Q: What is the target, and what is set against it?

A: It is a phage protein from Vibrionaceae, possibly just one domain, and the binder is a nanobody. All structures here are computed, and every effect on binding comes from a model's assessment of the interface rather than from measurement.

Q: Here are the starting sequences, numbered sequentially rather than by an antibody scheme.

Target: MSEIIEQIEWLKRQFSSEAKKVRTNARERINYTYYKRVIENTKRKHPNDPLLDGLDVLLFEFYMLAEEYNG

Nanobody: QVQLQESGGGLVQAGGSLRLSCAASGRSISNYIMGWFRQAPGKEREFVAAILASSGNAYDADSVKGRFAISRDNAKNTVYLQMNSLKPEDTAVYYCAANRMYRDSGSERVEAYWGQGTQVTVSS

Predicted complex (target, then binder):
């Protein structure tokens, strides 16, 4: 499994865990800036990999759904 | 501050097409990730499609891949969802969403906005 695929799967697990925390505590927010930095670092390590936009979409999905819950 | 207003929902027969619009006001959407989500009765809200700010690339959920297409028109400050080959299971309230992060005066700021939704009903 490529390093990018492993990173995506790791991020999915982290986002799911963060979303659960947000659902159980109205003051919790997903740490968007932290995860955005992780994604940007991955893009620097793997320039021109076609999966890189998928990371931004994944963060968008989980962040927006968590914000809807607390929103 | 951004306000999002969806339109274009309605009743359509299975196999038909519908185009949703999301008009943004207050600020240009050119630097936002824009997307569509939907929520069927008794279900959790789910991702449908997104269009990235920087690359302009579009991404669809598997359940709508090949049938729906998101697009944006920055000059009109509007995002669209073209829905083709509609099925009864596409029946839902469709929500427009906007998100960005930017740095201002040494602080990272995150913005997220939801529209109020537009009903799409697909009859068999």
């Amino acid at each position: 499994m490529s390093e990018i695929i492993e990173q995506i799967e790791w991020l999915k697990r982290q986002f799911s865990s963060e979303a659960k925390k947000v659902r159980t505590n109205a003051r919790e927010r997903i740490n968007y800036t932290y995860y955005k930095r992780v994604i940007e670092n991955t893009k620097r390590k793997h320039p021109n990999d076609p999966l890189l936009d998928g990371l931004d979409v994944l963060l968008f999905e989980f962040y927006m759904l968590a914000e809807e819950y607390n929103g | 501050q951004v306000q999002l207003q969806e339109s274009g929902g309605g009743l359509v027969q299975a196999g038909g097409s519908l185009r949703l619009s999301c008009a943004a006001s207050g600020r240009s959407i050119s630097n936002y990730i824009m997307g569509w989500f939907r929520q069927a009765p008794g279900k959790e809200r789910e991702f449908v499609a997104a269009i990235l700010a920087s690359s302009g690339n579009a991404y669809d959920a598997d359940s709508v891949k090949g049938r729906f297409a998101i697009s944006r028109d920055n000059a009109k400050n509007t995002v669209y969802l073209q829905m083709n080959s509609l099925k009864p299971e596409d029946t839902a309230v469709y929500y427009c969403a906007a998100n960005r992060m930017y740095r201002d005066s040494g602080s990272e700021r995150v913005e997220a906005y939801w529209g109020q939704g537009t009903q799409v009903t697909v009859s068999s």

Where is the site?

A: It lies on the target's helices. Target residues V57, F60, Y63, M64 and L65 form a largely hydrophobic patch, bordered by acidic D53, D56, E61 and E68, with Y32, T33, K36 and R37 alongside. The nanobody covers it with its CDR loops and part of its framework. Each variant is made from the best design so far, the incumbent, and compared with it.

Q: So if I introduce A98S in the nanobody's CDR3, does predicted binding go down?

A: No, it holds about steady. The alanine only grazes target M64, and serine grazes M64 and F60. A small side chain with so little contact seems able to take a hydroxyl harmlessly. The starting design remains the incumbent.

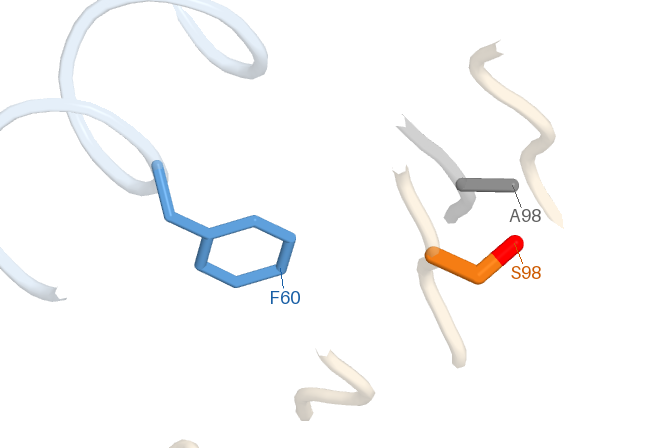
A98S beside target F60, with the old side chain gray, the new one orange and the target blue. The close-ups each come from a single predicted structure, whose polar contacts are dashed; some don't hold up in repeat predictions, and the text doesn't count them.

Q: How would you label I33F in CDR1 with A97R in CDR3: gain, loss or neutral?

A: A large predicted loss. In the incumbent, I33 rests on target F60 and A97 on target M64, but the variant cannot be placed with confidence. An aromatic ring or a long charged chain may crowd this hydrophobic patch, though the blame cannot be divided. Both are dropped.

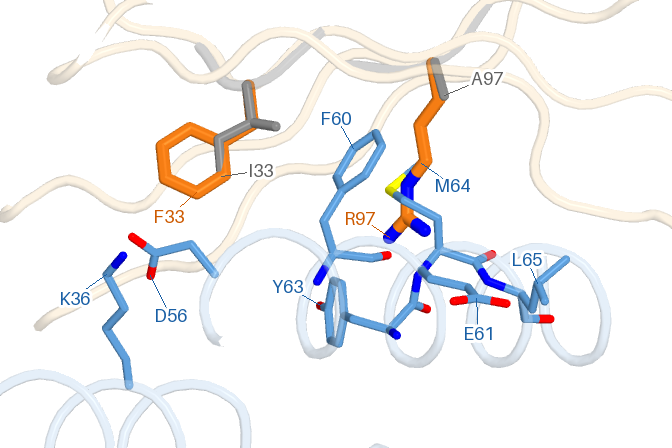
I33F and A97R laid onto the incumbent's pose, near target residues including F60, Y63 and M64.

Q: Does Y113F in CDR3 sacrifice binding strength?

A: No, predicted strength is preserved. Either ring merely brushes target M64, so the tyrosine hydroxyl appears to add little. The incumbent keeps Y113.

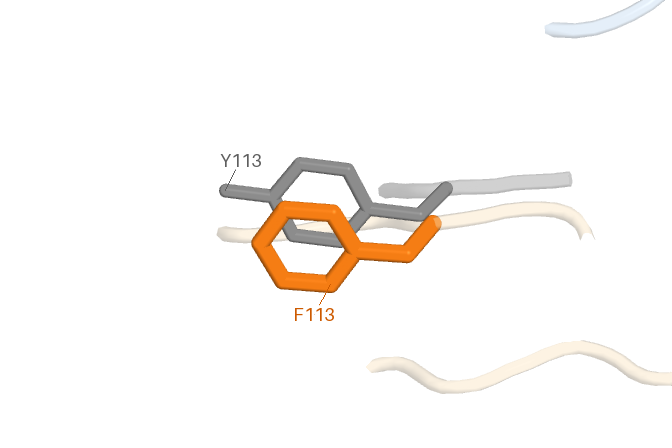
Y113F, with no target residue close enough to be drawn.

Q: Does I33M with N99D, in CDR1 and CDR3, weaken or strengthen binding?

A: Neither; the prediction is steady. Methionine extends beyond target F60 to D56 and V57, while aspartate keeps asparagine's hydrogen bond to target Y32 and its contacts with F60 and M64. However, binder F47 loses target F60 and binder L52 loses target V57, so the changes may cancel. Neither substitution is kept.

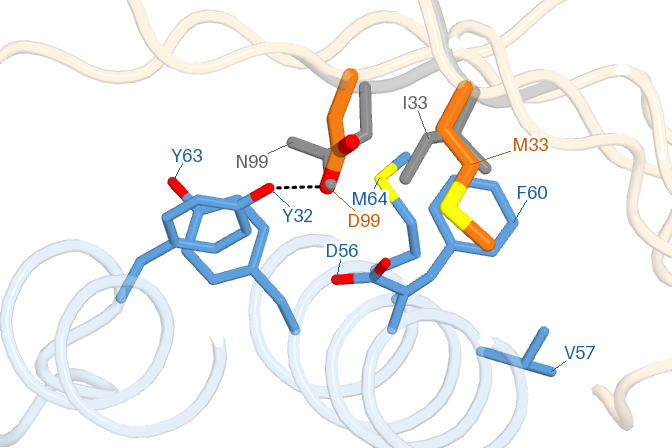
N99D and I33M among target Y32, D56, V57, F60, Y63 and M64.

Q: If I introduce I33D and N99L instead, does predicted binding go down?

A: No, it goes up. D33 lies against target F60, as isoleucine does. L99 gives up the hydrogen bond to target Y32 but still touches Y32, F60 and M64, and adds Y63. Leucine plausibly suits these aromatic and nonpolar neighbours, although neither substitution is tested alone. Both enter the new incumbent.

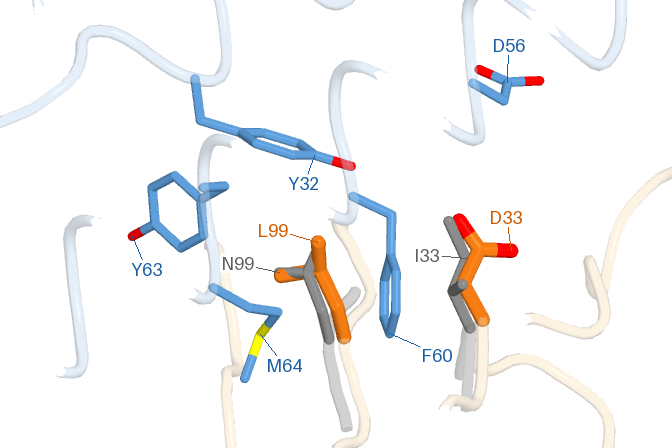
N99L and I33D with target Y32, D56, F60, Y63 and M64.

Q: Is A50R in CDR2 a gain, a loss or neutral?

A: A large predicted loss. Arginine still meets target F60, but binder L52 leaves target D53 and D56, and binder E44 loses a salt bridge to target R23. A new hydrogen bond from binder W114 to the backbone of target M64 does not compensate. The space beside F60 probably suits something small and uncharged, so A50 stays.

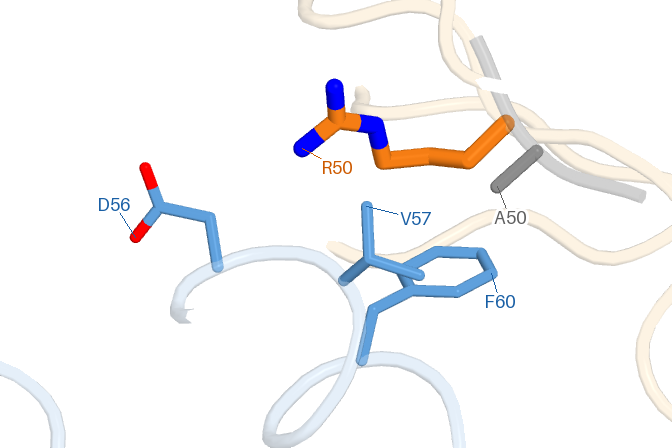
A50R near target D56, V57 and F60.

Q: Do A98D and E108L, both in CDR3, sacrifice binding strength?

A: Yes, a great deal of predicted strength. Position 98 still skims target M64 and position 108 still touches target T33, so the contacts do not explain it. Adding charge near the hydrophobic patch or removing an acid near target R37 could each be costly. Neither is adopted.

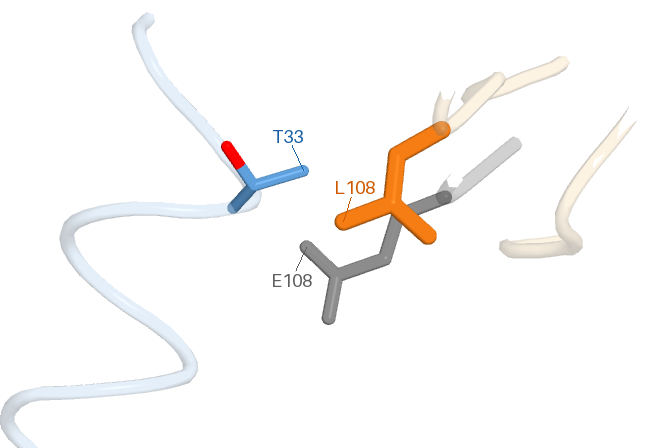
E108L against target T33.

Q: Does D33S in CDR1 with Y59N in CDR2 weaken or strengthen binding?

A: It weakens it in the prediction. Serine keeps the contact with target F60. The shorter asparagine holds target V57 but loses tyrosine's hydrogen bond and packing with target D53. Binder S54 gains a hydrogen bond to target D56, while binder L99 and V110 leave target Y32. Losing the hold on D53 is a plausible cause, but it is not isolated. The incumbent stands.

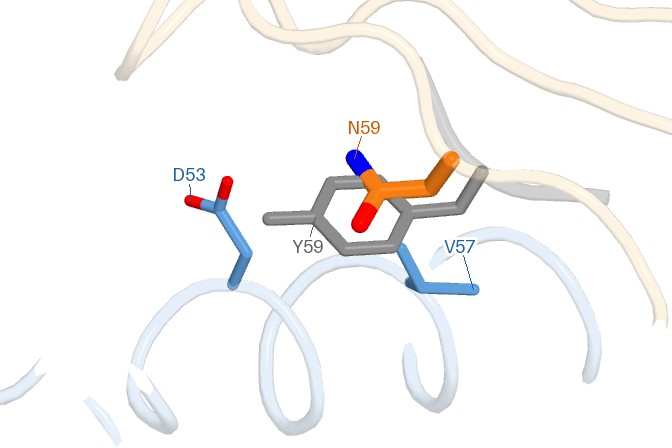
Y59N with target D53 and V57.

Q: So if I put G35K into CDR1, does predicted binding go down?

A: Yes, it drops sharply. The glycine sits just within reach of target F60, and with lysine the model finds no convincing arrangement. There is probably no room for a long charged chain here, and G35 stays.

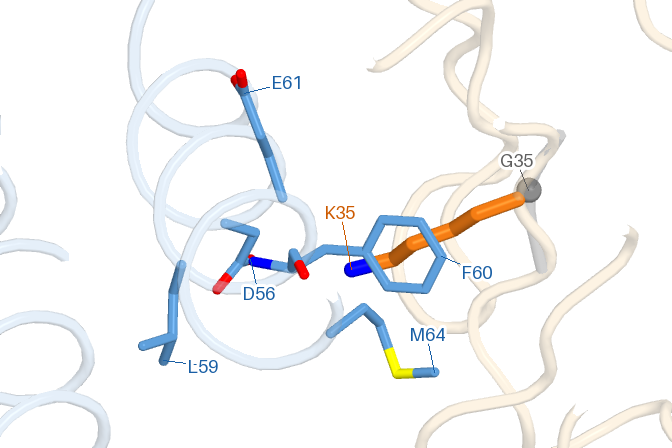
G35K laid onto the incumbent's pose, near target D56, L59, F60, E61 and M64.

Q: What label goes on S54G in CDR2 with A97I in CDR3?

A: Loss, and a large one, as modelled. Position 54 gives up faint contacts with target K43 and D56. Isoleucine reaches target F60 as well as M64, and binder D33 gains a salt bridge to target K36. Yet binder R45 loses target L65 and binder A112 loses target Y63. The branched side chain may wedge the surfaces apart, or glycine may loosen CDR2. Both are discarded.

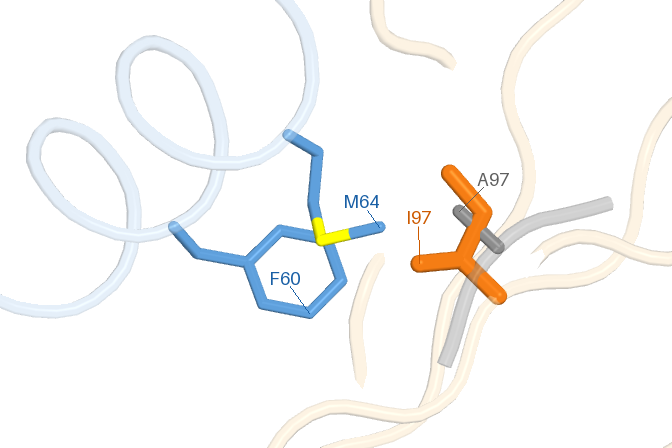
A97I against target F60 and M64.

Q: Does L52V in CDR2 sacrifice binding strength?

A: No, it is predicted to be preserved. The shorter valine keeps target D53 and D56 but misses V57, which seems dispensable for this position. Elsewhere, binder M101 trades target T33 for L59 and Y63, and binder L99 and V110 leave target Y32, with no clear net effect. L52 stays.

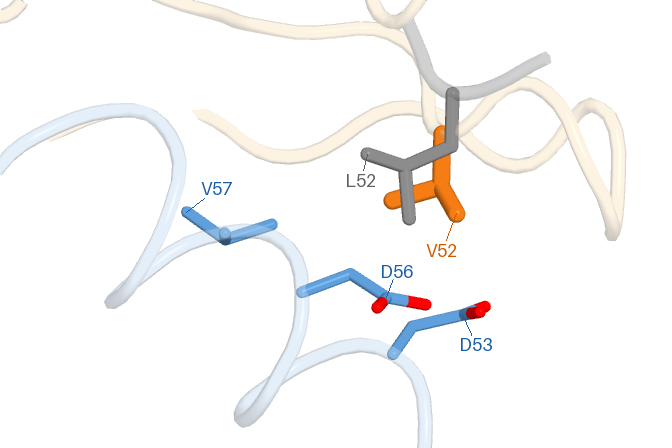
L52V beside target D53, D56 and V57.

Q: Does G35W in CDR1 with S54D in CDR2 weaken or strengthen binding?

A: It greatly weakens predicted binding. Tryptophan presses against target V57 and F60, but binder F47 and A50 lose F60, and binder Y59 loses its hydrogen bond to target D53. D54 makes no lasting contact. The big ring seems to displace existing packing, though an acid near target D56 could also hurt. Neither is kept.

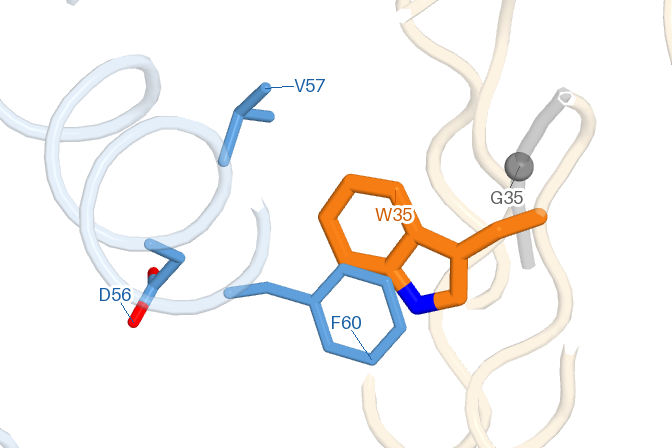
G35W against target D56, V57 and F60.

Q: If I introduce S55Y in CDR2 and E108D in CDR3, does predicted binding go down?

A: Yes, it drops. Serine's hydrogen bond to target D53 goes, tyrosine finds no stable partner, and binder L52 also leaves D53. D108 keeps target T33 and forms a salt bridge with target R37, but binder R103 now sits near that same positive charge. The lost D53 contacts or this repulsion may outweigh the bridge. The incumbent is unchanged.

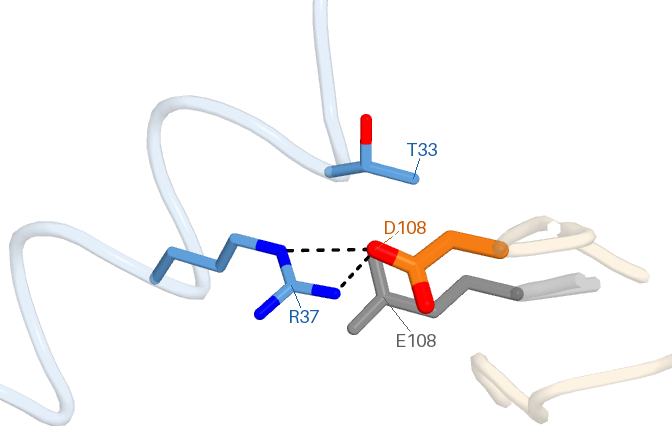
E108D with target T33 and R37.

Q: Gain, loss or neutral for A112G in CDR3?

A: A predicted gain. Alanine lies against target Y63 and M64, whereas glycine only brushes Y63 and N70. Binder M101 picks up target L59 and Y63, and binder E108 forms a hydrogen bond to target T33. Meanwhile binder L99 loses target Y32 and M64, and the bridge from binder E44 to target R23 goes. Glycine may let the loop settle differently, but these mixed changes give no clear explanation. G112 joins the incumbent.

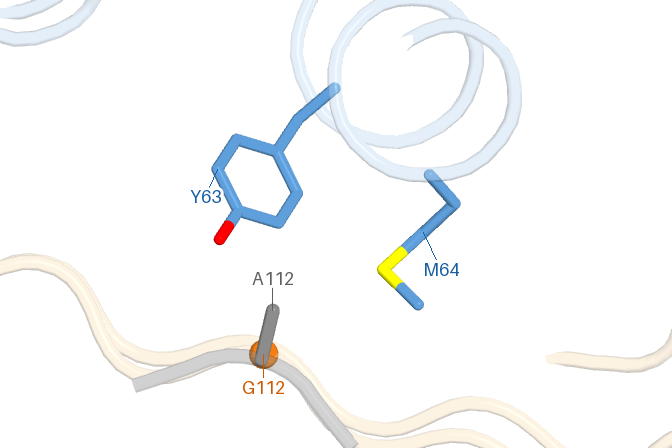
A112G beside target Y63 and M64.

Q: Does E108G in CDR3 sacrifice binding strength?

A: Yes, the prediction is weaker. In this incumbent, the glutamate hydrogen-bonds to target T33 and forms a salt bridge with target R37. Glycine keeps only a faint touch on T33, and binder W114 also loses target E68. This lone substitution suggests that the acidic side chain helps, so E108 stays.

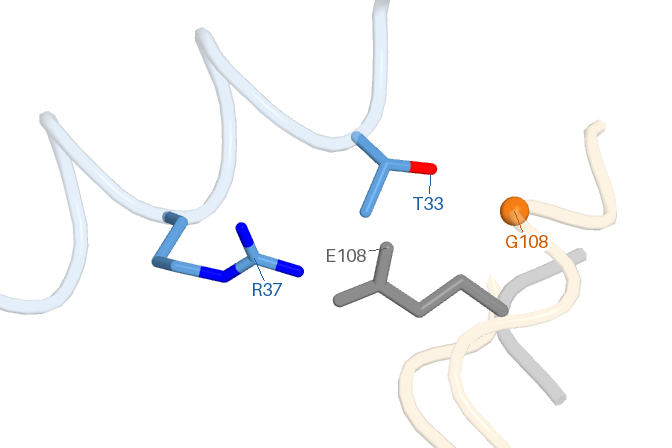
E108G near target T33 and R37.

Q: Does M101F in CDR3 weaken or strengthen binding?

A: It strengthens it, according to the model. Methionine touches target Y32, K36, L59 and Y63, and phenylalanine keeps these except Y63 while adding T33. Binder V110 regains target Y32, though binder E108 loses its hydrogen bond to T33. A flat, rigid ring may fit better between Y32 and the hydrocarbon part of K36. F101 is carried forward.

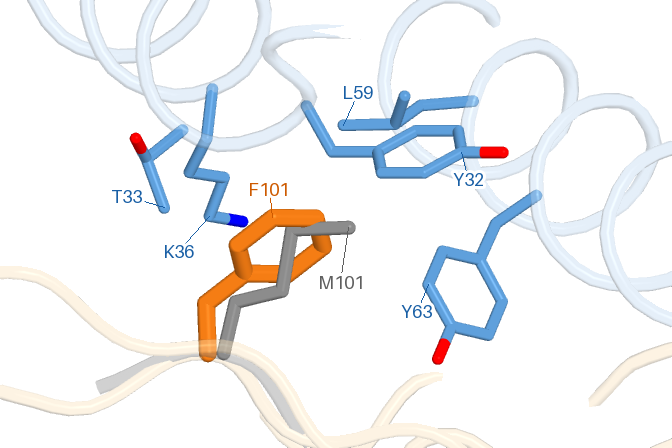
M101F among target Y32, T33, K36, L59 and Y63.

Q: So if I introduce G35R in CDR1, does predicted binding go down?

A: Yes, it drops steeply. Glycine lightly touches target F60, while arginine leaves no reliable placement. With lysine, and tryptophan in its paired variant, this points to a lack of space, although smaller side chains are untested. G35 stays.

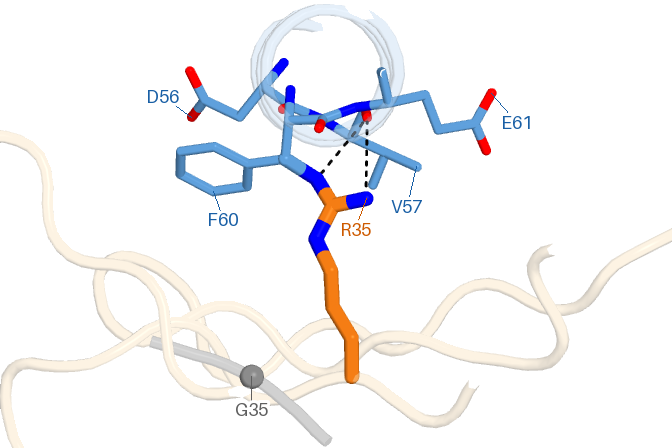
G35R near target D56, V57, F60 and E61.

Q: Which design comes out best overall?

A: The one carrying I33D, N99L, M101F and A112G. It is predicted to bind far better than the start, with a confidently modelled interface.

Its sequence is: QVQLQESGGGLVQAGGSLRLSCAASGRSISNYDMGWFRQAPGKEREFVAAILASSGNAYDADSVKGRFAISRDNAKNTVYLQMNSLKPEDTAVYYCAALRFYRDSGSERVEGYWGQGTQVTVSS

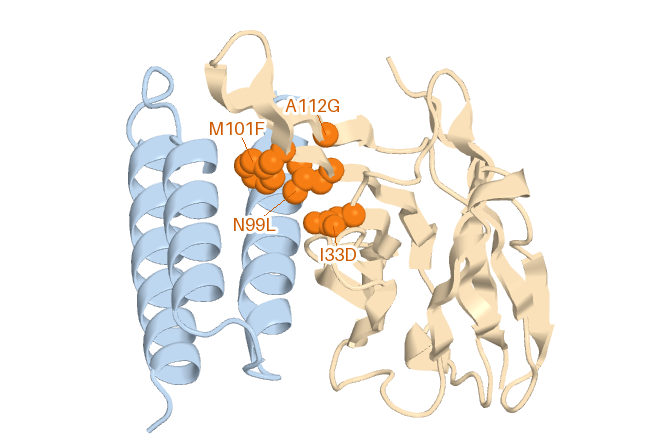
The whole final complex, with the target pale blue, the binder pale orange and the side chains that differ from the start as orange spheres.

Q: What does this target want from a binder?

A: The predictions favor close, largely nonpolar cover over target V57, F60, Y63 and M64. Binder F37, F47 and W114 supply framework rings, and L99 and V110 add aliphatic packing, although L99 arrives together with D33 and shares the credit. They also favor phenylalanine at binder 101, against target Y32 and K36, and glycine at 112.

Around the rim, the favored design has polar partners: binder S55, N57 and Y59 hydrogen-bond to target D53, binder E108 pairs with target R37, and binder R45 with target E68. Conservative changes at binder 52, 98 and 113 make little predicted difference.

The predictions argue against large side chains at binder 35 and 50, and against removing the side chain at 108. Paired variants also suggest keeping 97 small and preserving the hydrogen bonds to target D53. Around target F60, extra bulk can add a contact while disturbing the packing already there.